User: A lone tryptophan sits on a strand of my target, small ribosomal subunit protein bS6 from Bacteroidota. How does my antibody Fv meet the surface around it?

Target: MKRHYETVFILTPVLSQIKVEETVEKIQNFLKEKNAMVEYHESWGLKKLAYSINNKTTGYYELIQFQIDYTKASKNKNIISDLDLNFKRDEKVIRFLTVKLDKYALVYAKNRIQKIKSFKIDNYDR

Starting design: VH: QVQLVQSGAEVKKPGASVKVSCKAFGYTFLEARIHWVRQAPGQGLEWVGWINPLFDVTRYAQKFQGRVTMTRDTSISTAYMELSRLRSDDTAVYYCARRRIISGRGLDSWGQGTMVTVSS VL: DIQMTQSPSSVSASVGDRVTIACQASQQLFNNFNWYQQRPGKAPQLLIYAIDKLQSGVPSRFSGSGSGTDFTLTINSLQPEDFATYYCQQSKFSRLTFGGGTKLEIK

Folding the sequences together gives this model.
């Protein structure tokens, strides 16, 4: 069974453009090494946050969509939790949210972006 | 049926601006991105930029940074590209094209093109 | 930006021939590589996405292959409607670059 996901993450505004691209490539390589298929990447550049995070009022917004084929080997079963852990351990990532895409993806995407712009992320959608 | 319908041909003098429209039919406008691609006579394809109509987020090719503005009106499912300080080498057919956000495909639907001619 | 180099720039072939078009990227790509067909006087159309996946409605005589920096479009048993210009395209880092195009002409 193939499932589609979207992750939105925000990088600290102090990064150079080269460091932003390196971080994005690191995440894409992580997904590829876990046999996830990266389907789409969208870079938004530097944007204002709804509230400051660690005295930052802006951040680099990055969006990646990917597919996991769960009919293949069990190595795929932990990819989402491993990705989340990778984000949590990366000091360049100040916020992130990963969700499953379905036929209601448009409604959830808008709401998800509003949540991630806020410093109050109270829950994770697994 | 998915369809992108563009505004008609334009003739402009150097230094002027042009604004091309792209009206979307047959899909939910906010679920996809609109890219702009141009083609000078007898030449290849050149990417100009994209707009995310859901969040009004844009990215432009470096060559056009500072001269291009992409906007949209979500109430009429229409994207716009405005190119300012026109030069004769901006003479081209300008296409809008859709890229979906869910299936990760390429530019899977194209408008008919808008010829923009810049001449003195 | 990532440069995309297509070869050849043009090719003459007959109906029934097999044609191969090459495209090289200046950096390694993931699966963010596509092929487009443009018939004379018409807008481009998506042909192949994600290196080797056929867009809906594309005949099976078209195939894509490659990885990293080197990619190939193959057309088996050319048909009259296949005489067009073909473009490769990458979208790494959400910025797009097209190849210079390959014009396929009837001999």
């Amino acid at each position: 069974m193939k499932r589609h996901y979207e992750t939105v993450f925000i990088l600290t505004p102090v990064l150079s453009q080269i460091k932003v691209e390196e971080t994005v490539e690191k995440i894409q390589n992580f997904l590829k090494e876990k046999n996830a298929m990266v389907e789409y990447h969208e870079s938004w550049g530097l944007k204002k946050l709804a509230y400051s995070i660690n005295n930052k009022t802006t951040g680099y917004y990055e969006l990646i969509q990917f597919q996991i084929d769960y009919t293949k080997a069990s190595k795929n079963k932990n990819i989402i939790s491993d990705l989340d852990l990778n984000f949590k351990r990366d000091e360049k990532v100040i916020r992130f949210l990963t969700v499953k895409l379905d036929k209601y993806a448009l409604v959830y995407a808008k709401n998800r972006i509003q949540k991630i712009k806020s410093f109050k992320i109270d829950n994770y959608d697994r | 049926q998915v369809q992108l319908v563009q505004s008609g041909a334009e003739v402009k003098k150097p230094g002027a601006s042009v604004k091309v429209s792209c009206k979307a039919f047959g899909y939910t406008f906010l679920e996809a991105r609109i890219h702009w691609v141009r083609q000078a006579p007898g030449q290849g394809l050149e990417w100009v930029g994209w707009i995310n109509p859901l969040f009004d987020v844009t990215r432009y090719a470096q060559k056009f940074q500072g001269r291009v503005t992409m906007t949209r009106d979500t109430s009429i499912s229409t994207a716009y590209m405005e190119l300012s300080r026109l030069r004769s080498d901006d003479t081209a057919v300008y296409y809008c094209a859709r890229r979906r956000i869910i299936s990760g495909r390429g530019l899977d639907s194209w408008g008919q093109g808008t010829m923009v001619t810049v001449s003195s | 930006d990532i440069q995309m180099t297509q070869s050849p720039s043009s090719v003459s072939a007959s109906v029934g021939d097999r044609v191969t078009i090459a495209c090289q990227a200046s950096q390694q790509l993931f699966n963010n590589f596509n092929w487009y067909q443009q018939r004379p006087g018409k807008a481009p159309q998506l042909l192949i996405y994600a290196i080797d996946k056929l867009q809906s409605g594309v005949p099976s005589r078209f195939s894509g292959s490659g990885s990293g920096t080197d990619f190939t479009l193959t057309i088996n048993s050319l048909q009259p409607e296949d005489f067009a210009t073909y473009y490769c395209q990458q979208s790494k880092f959400s910025r797009l670059t097209f190849g210079g195009g390959t014009k396929l002409e009837i001999k």

Advisor: The heavy chain covers that tryptophan, Trp44, along with the target's Tyr40, Glu42 and a helix carrying Leu106 and Lys110. The light chain meets the strand around Val38 and His41, and another helix around Glu25. Numbering is sequential along each chain. Every structure and binding effect described here is a computational prediction, not a measurement. Each trial is compared with the baseline, the best design so far.

User: What does heavy-chain I102N do to affinity for the target?

Advisor: It sharply reduces predicted affinity. Ile102, in CDR-H3, only grazes the target's His4, Glu39, Gln65 and Ala105, yet with asparagine the antibody cannot be placed reliably. A nonpolar side chain may help the loop settle, but such light contacts don't explain so large a loss.

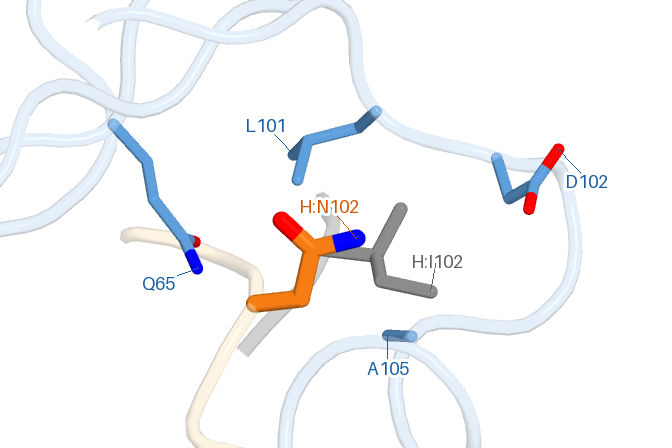
Heavy-chain I102N, with the old side chain gray, the new one orange, and target residues Gln65, Leu101, Asp102 and Ala105 blue. In every panel, a dashed line is a polar contact in that particular model; a bond that most other predictions lack is treated as absent in the text.

User: Explain whether light-chain A50Y gains or loses affinity compared with the baseline.

Advisor: It gains predicted affinity. Ala50, in CDR-L2, has no lasting contact with the target, whereas tyrosine lies against the strand residues Met37 and Glu39. The ring probably covers surface that a methyl group cannot reach. Heavy-chain Ile102 also picks up the target's Leu101, and light-chain Phe30 picks up its Glu25. A50Y joins the baseline.

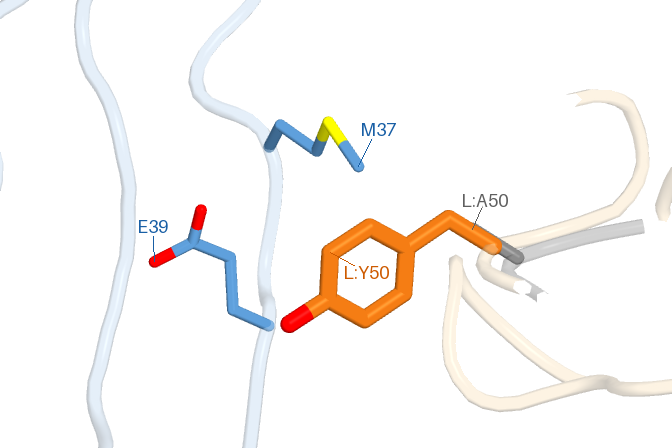
Light-chain A50Y beside the target's Met37 and Glu39.

User: Is it true that light-chain F93L would leave binding unaffected?

Advisor: No, binding is predicted to drop steeply. Phe93, in CDR-L3, rests against the target's Glu21, Val24 and Glu25 on a helix and His41 on a strand. The leucine variant has no dependable bound arrangement, which suggests that a flat ring fits between these elements better than a branched side chain.

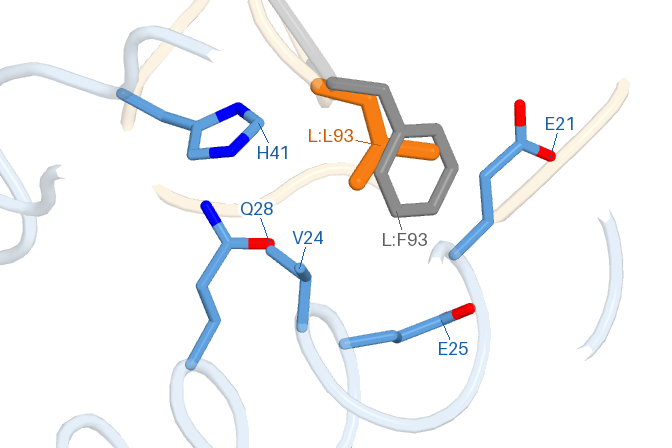
Light-chain F93L among the target's Glu21, Val24, Glu25 and His41.

User: Should heavy-chain R33A go into the affinity-maturation round?

Advisor: It is optional, as predicted binding seems unaffected. In the baseline, Arg33 of CDR-H1 lies against the target's Tyr40 and hydrogen-bonds to it, while alanine hardly reaches it. Arginine's contacts may only just repay the cost of confining a long, charged side chain. The baseline keeps arginine.

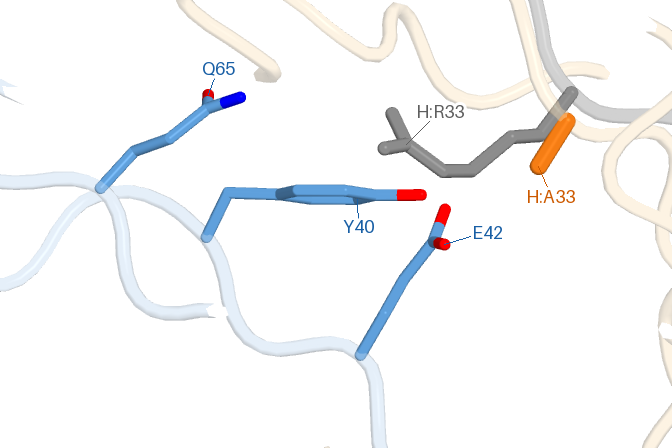
Heavy-chain R33A near the target's Tyr40, Glu42 and Gln65.

User: Tell me plainly whether light-chain F93Y helps or harms binding.

Advisor: It harms predicted binding severely. Tyrosine adds just a hydroxyl to the ring that touches the target's Glu21, Val24, Glu25 and His41, yet no convincing complex emerges. That hydroxyl may lack room, or lose its water without finding a partner. Phenylalanine stays.

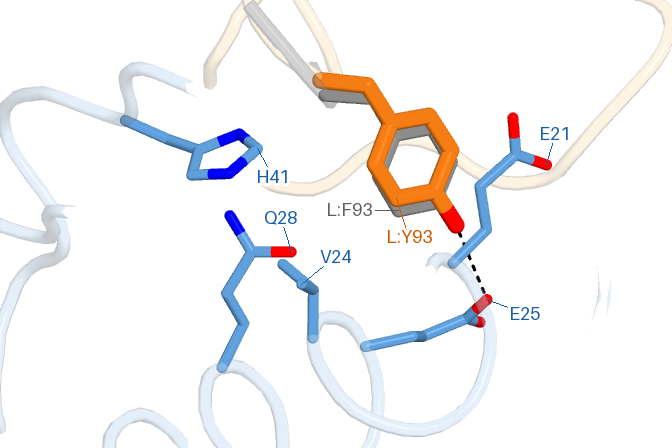
Light-chain F93Y with the target's Glu21, Val24, Glu25, Gln28 and His41.

User: Does heavy-chain R33F lose or gain affinity relative to the baseline?

Advisor: It is predicted to lose a great deal. Phenylalanine cannot make arginine's hydrogen bond to the target's Tyr40, and the variant's placement is uncertain. Since alanine also lacks that bond and is tolerated, the likelier problem is the rigid bulk of the ring.

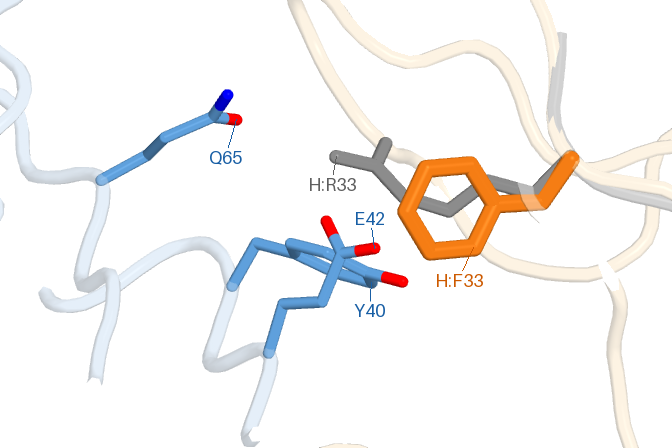
Heavy-chain R33F laid onto the earlier design's pose, with the target's Tyr40, Glu42 and Gln65.

User: What does light-chain N31L do to affinity?

Advisor: It greatly reduces computed affinity. Asn31, in CDR-L1, touches the target's Met37 and hydrogen-bonds to the backbone of Val38. Leucine is similar in size but has no polar group to offer that backbone, which may be why the variant finds no clear position on the target.

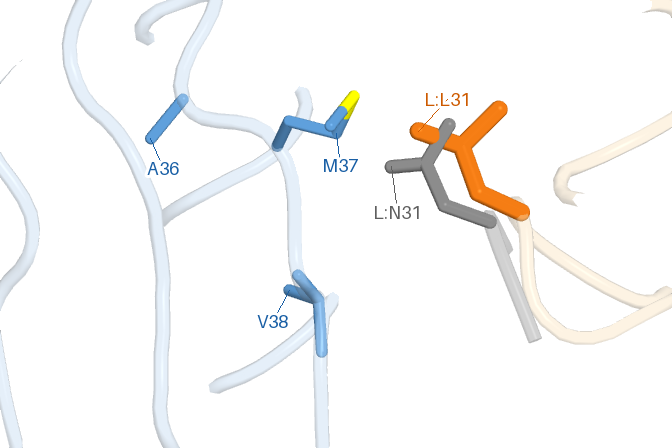
Light-chain N31L beside the target's Ala36, Met37 and Val38.

User: Explain whether heavy-chain R33S gains or loses affinity against the baseline.

Advisor: It gains affinity in the prediction. Where arginine engages the target's Tyr40, serine hydrogen-bonds to both Tyr40 and Glu42. With alanine neutral and phenylalanine strongly disfavored, the inference is that a small side chain fits here and a hydroxyl adds useful bonds. R33S is carried forward with light-chain A50Y.

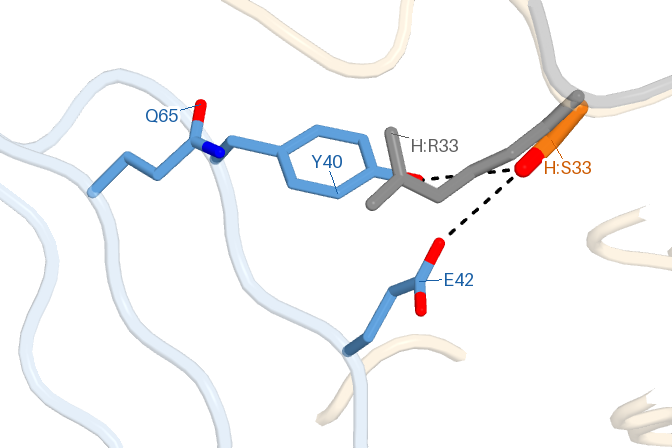
Heavy-chain R33S with the target's Tyr40, Glu42 and Gln65.

User: Is it true that heavy-chain V57Y would make no difference to binding?

Advisor: No, modelled binding falls a long way. Val57, in CDR-H2, sits against the target's Trp44, and the tyrosine variant gives no trustworthy complex. Heavy-chain Phe55 already leans on the same tryptophan, so another large ring may crowd it.

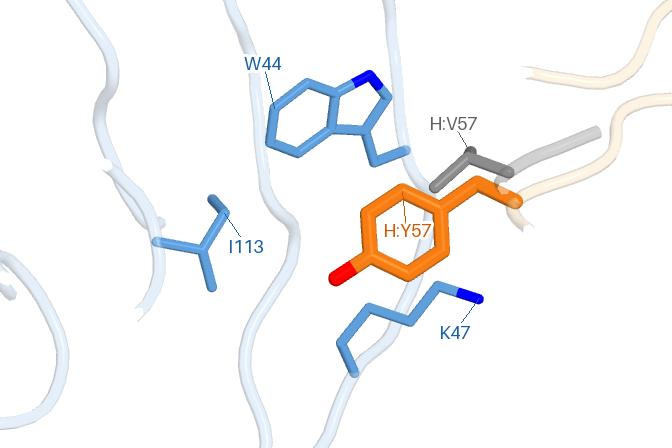
Heavy-chain V57Y near the target's Trp44, Lys47 and Ile113.

User: Does light-chain S94G belong in the affinity-maturation round?

Advisor: No, it seems to undermine predicted binding. Ser94, in CDR-L3, lies along the target's His41, Glu42 and Ser43 and hydrogen-bonds to the backbones of His41 and Ser43. Glycine keeps only the bond between its own backbone and His41. Light-chain Lys92 and Phe93 gain contacts with His41, but Phe93 leaves Glu25 and heavy-chain Asn52 stops resting on Glu42. The serine hydroxyl probably pins the loop to the strand.

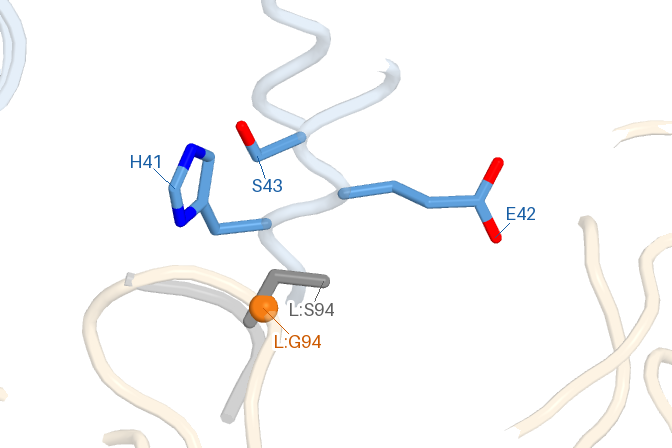
Light-chain S94G alongside the target's His41, Glu42 and Ser43.

User: With heavy-chain Ser33 now in place, tell me plainly whether light-chain F93Y helps or harms.

Advisor: It again does serious harm to predicted binding. Phe93 contacts the target's Glu21, Val24 and Glu25 in this baseline, and tyrosine once more leaves the complex poorly defined. The same result in both backgrounds points to a local problem with the hydroxyl.

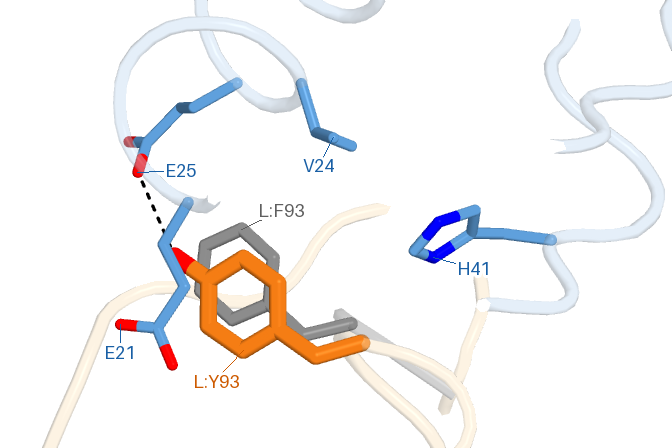
Light-chain F93Y among the target's Glu21, Val24, Glu25 and His41.

User: Does light-chain L96Y lose or gain affinity relative to the baseline?

Advisor: It is expected to gain affinity. Leu96, in CDR-L3, makes no consistent contact, and tyrosine only brushes the target's Tyr40. Elsewhere, heavy-chain Arg59 settles against the target's Ser43, while heavy-chain Ile102 leaves Leu106. These small shifts don't clearly explain the gain, though the ring might support the neighboring loops. L96Y enters the baseline.

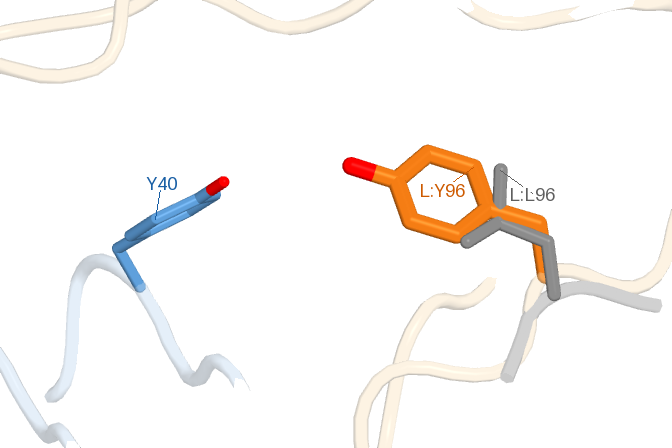
Light-chain L96Y near the target's Tyr40.

User: What does heavy-chain F55Y do to affinity?

Advisor: It lowers predicted affinity. Phe55, in CDR-H2, bridges the target's Trp44 and the helix residues Ala109, Lys110 and Ile113. Tyrosine adds a hydrogen bond to the Ala109 backbone but gives up Lys110. Heavy-chain Ile102 also trades the target's Leu101 for Leu106, and light-chain Ser94 loses its bond to the His41 backbone. The new bond apparently doesn't repay the rearrangement.

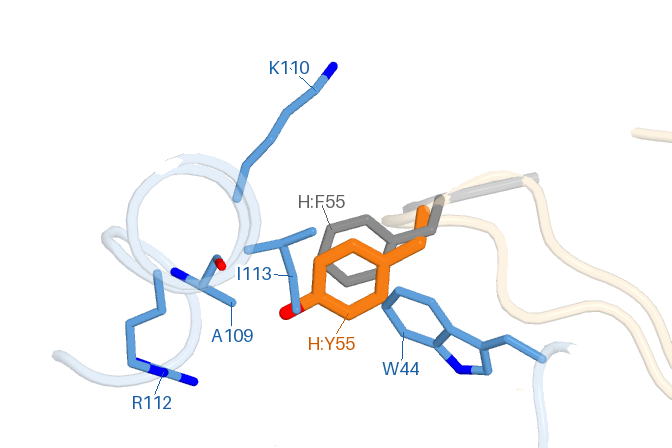
Heavy-chain F55Y with the target's Trp44, Ala109, Lys110 and Ile113.

User: Explain whether heavy-chain L54S gains or loses affinity compared with the baseline.

Advisor: It loses heavily in computed affinity. Leu54, in CDR-H2, presses against the target's Lys110, whereas serine holds no stable contact. Lysine has a long hydrocarbon stem beneath its charge, which leucine can plausibly cover and a short polar side chain cannot.

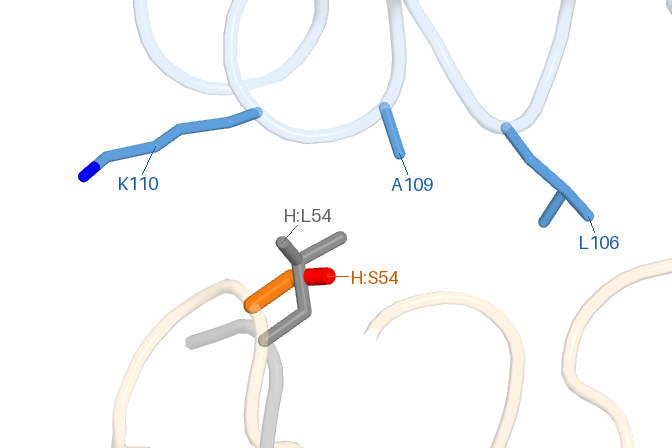
Heavy-chain L54S beside the target's Leu106, Ala109 and Lys110.

User: Is it true that heavy-chain E31I would leave binding unchanged?

Advisor: No, binding is expected to drop. Both glutamate and isoleucine at this CDR-H1 position touch the target's Leu106, so the more hydrophobic residue finds no new partner. Meanwhile heavy-chain Leu54 loses its contact with the target's Lys110, which may account for the decline.

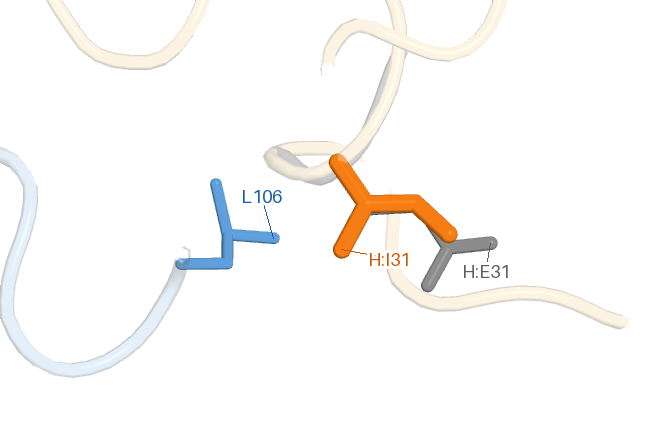
Heavy-chain E31I next to the target's Leu106.

User: Should heavy-chain F55L go into the affinity-maturation round?

Advisor: No, it appears to weaken modelled binding. Leucine keeps the target's Trp44 and Ile113 but misses Ala109 and Lys110. Heavy-chain Leu54 reaches Ala109 and light-chain Ser94 adds a bond to His41, but both Ser94 and heavy-chain Arg59 lose their packing against Ser43. Together with the tyrosine result, this suggests that a plain aromatic ring spans the patch best.

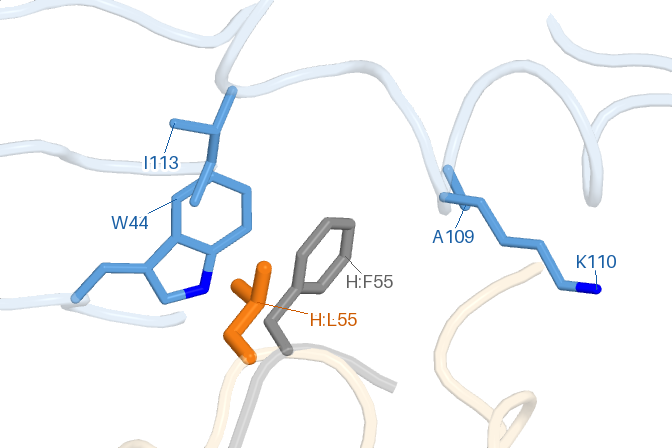
Heavy-chain F55L among the target's Trp44, Ala109, Lys110 and Ile113.

User: Tell me plainly whether light-chain N31K helps or harms binding.

Advisor: It harms predicted binding greatly. Lysine still touches the target's Met37 but lacks asparagine's hydrogen bond to the Val38 backbone. Light-chain Phe93 gains the target's His41, and heavy-chain Arg59 loses Ser43. Since leucine also fares badly here, the short amide's bond to the backbone is probably what matters.

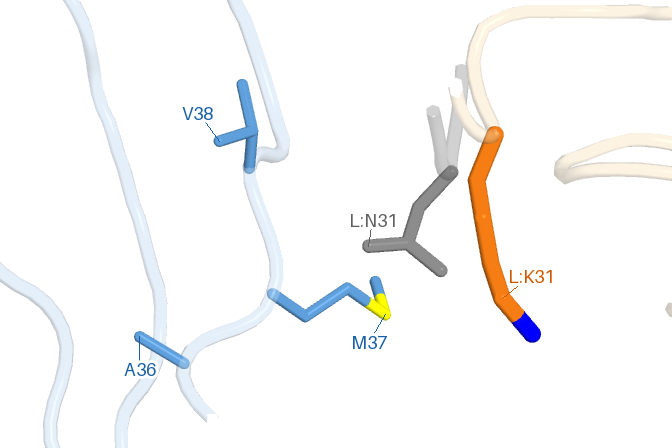
Light-chain N31K with the target's Ala36, Met37 and Val38.

User: Which design ranks highest overall?

Advisor: The one with three substitutions: heavy-chain R33S and light-chain A50Y and L96Y. Its predicted binding is far better than the starting design's, and its interface is modelled with moderate confidence.

Final design: VH: QVQLVQSGAEVKKPGASVKVSCKAFGYTFLEASIHWVRQAPGQGLEWVGWINPLFDVTRYAQKFQGRVTMTRDTSISTAYMELSRLRSDDTAVYYCARRRIISGRGLDSWGQGTMVTVSS VL: DIQMTQSPSSVSASVGDRVTIACQASQQLFNNFNWYQQRPGKAPQLLIYYIDKLQSGVPSRFSGSGSGTDFTLTINSLQPEDFATYYCQQSKFSRYTFGGGTKLEIK

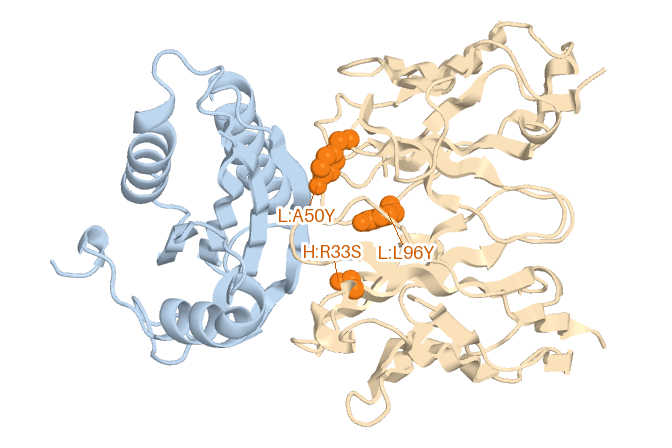
The whole final complex, with the target pale blue, the binder pale orange, and side chains that differ from the start as orange spheres.

User: What does this target want from a binder?

Advisor: Along the target's strand from Met37 to Ser43, the predictions favor short polar side chains that make hydrogen bonds: light-chain Asn31 and Ser94 to the backbone, and heavy-chain Ser33 to Tyr40 and Glu42. They also favor tyrosine at light-chain position 50, over the target's Met37 and Glu39, and at light-chain position 96, for less evident reasons.

On either side, they favor closely fitted nonpolar residues. Heavy-chain Phe55 and the compact Val57 cover the target's Trp44, heavy-chain Leu54 covers Lys110, and heavy-chain Ile102 meets Leu101 and Ala105. Light-chain Phe93 lies against the helix bearing Glu21 and Glu25.

The predictions argue against swapping either phenylalanine for tyrosine or leucine, putting a large ring at heavy-chain position 33 or 57, or making heavy-chain position 54 or 102 small and polar. They also disfavor isoleucine in place of heavy-chain Glu31, and giving up the hydrogen bonds from light-chain Asn31 and Ser94 to the target's backbone.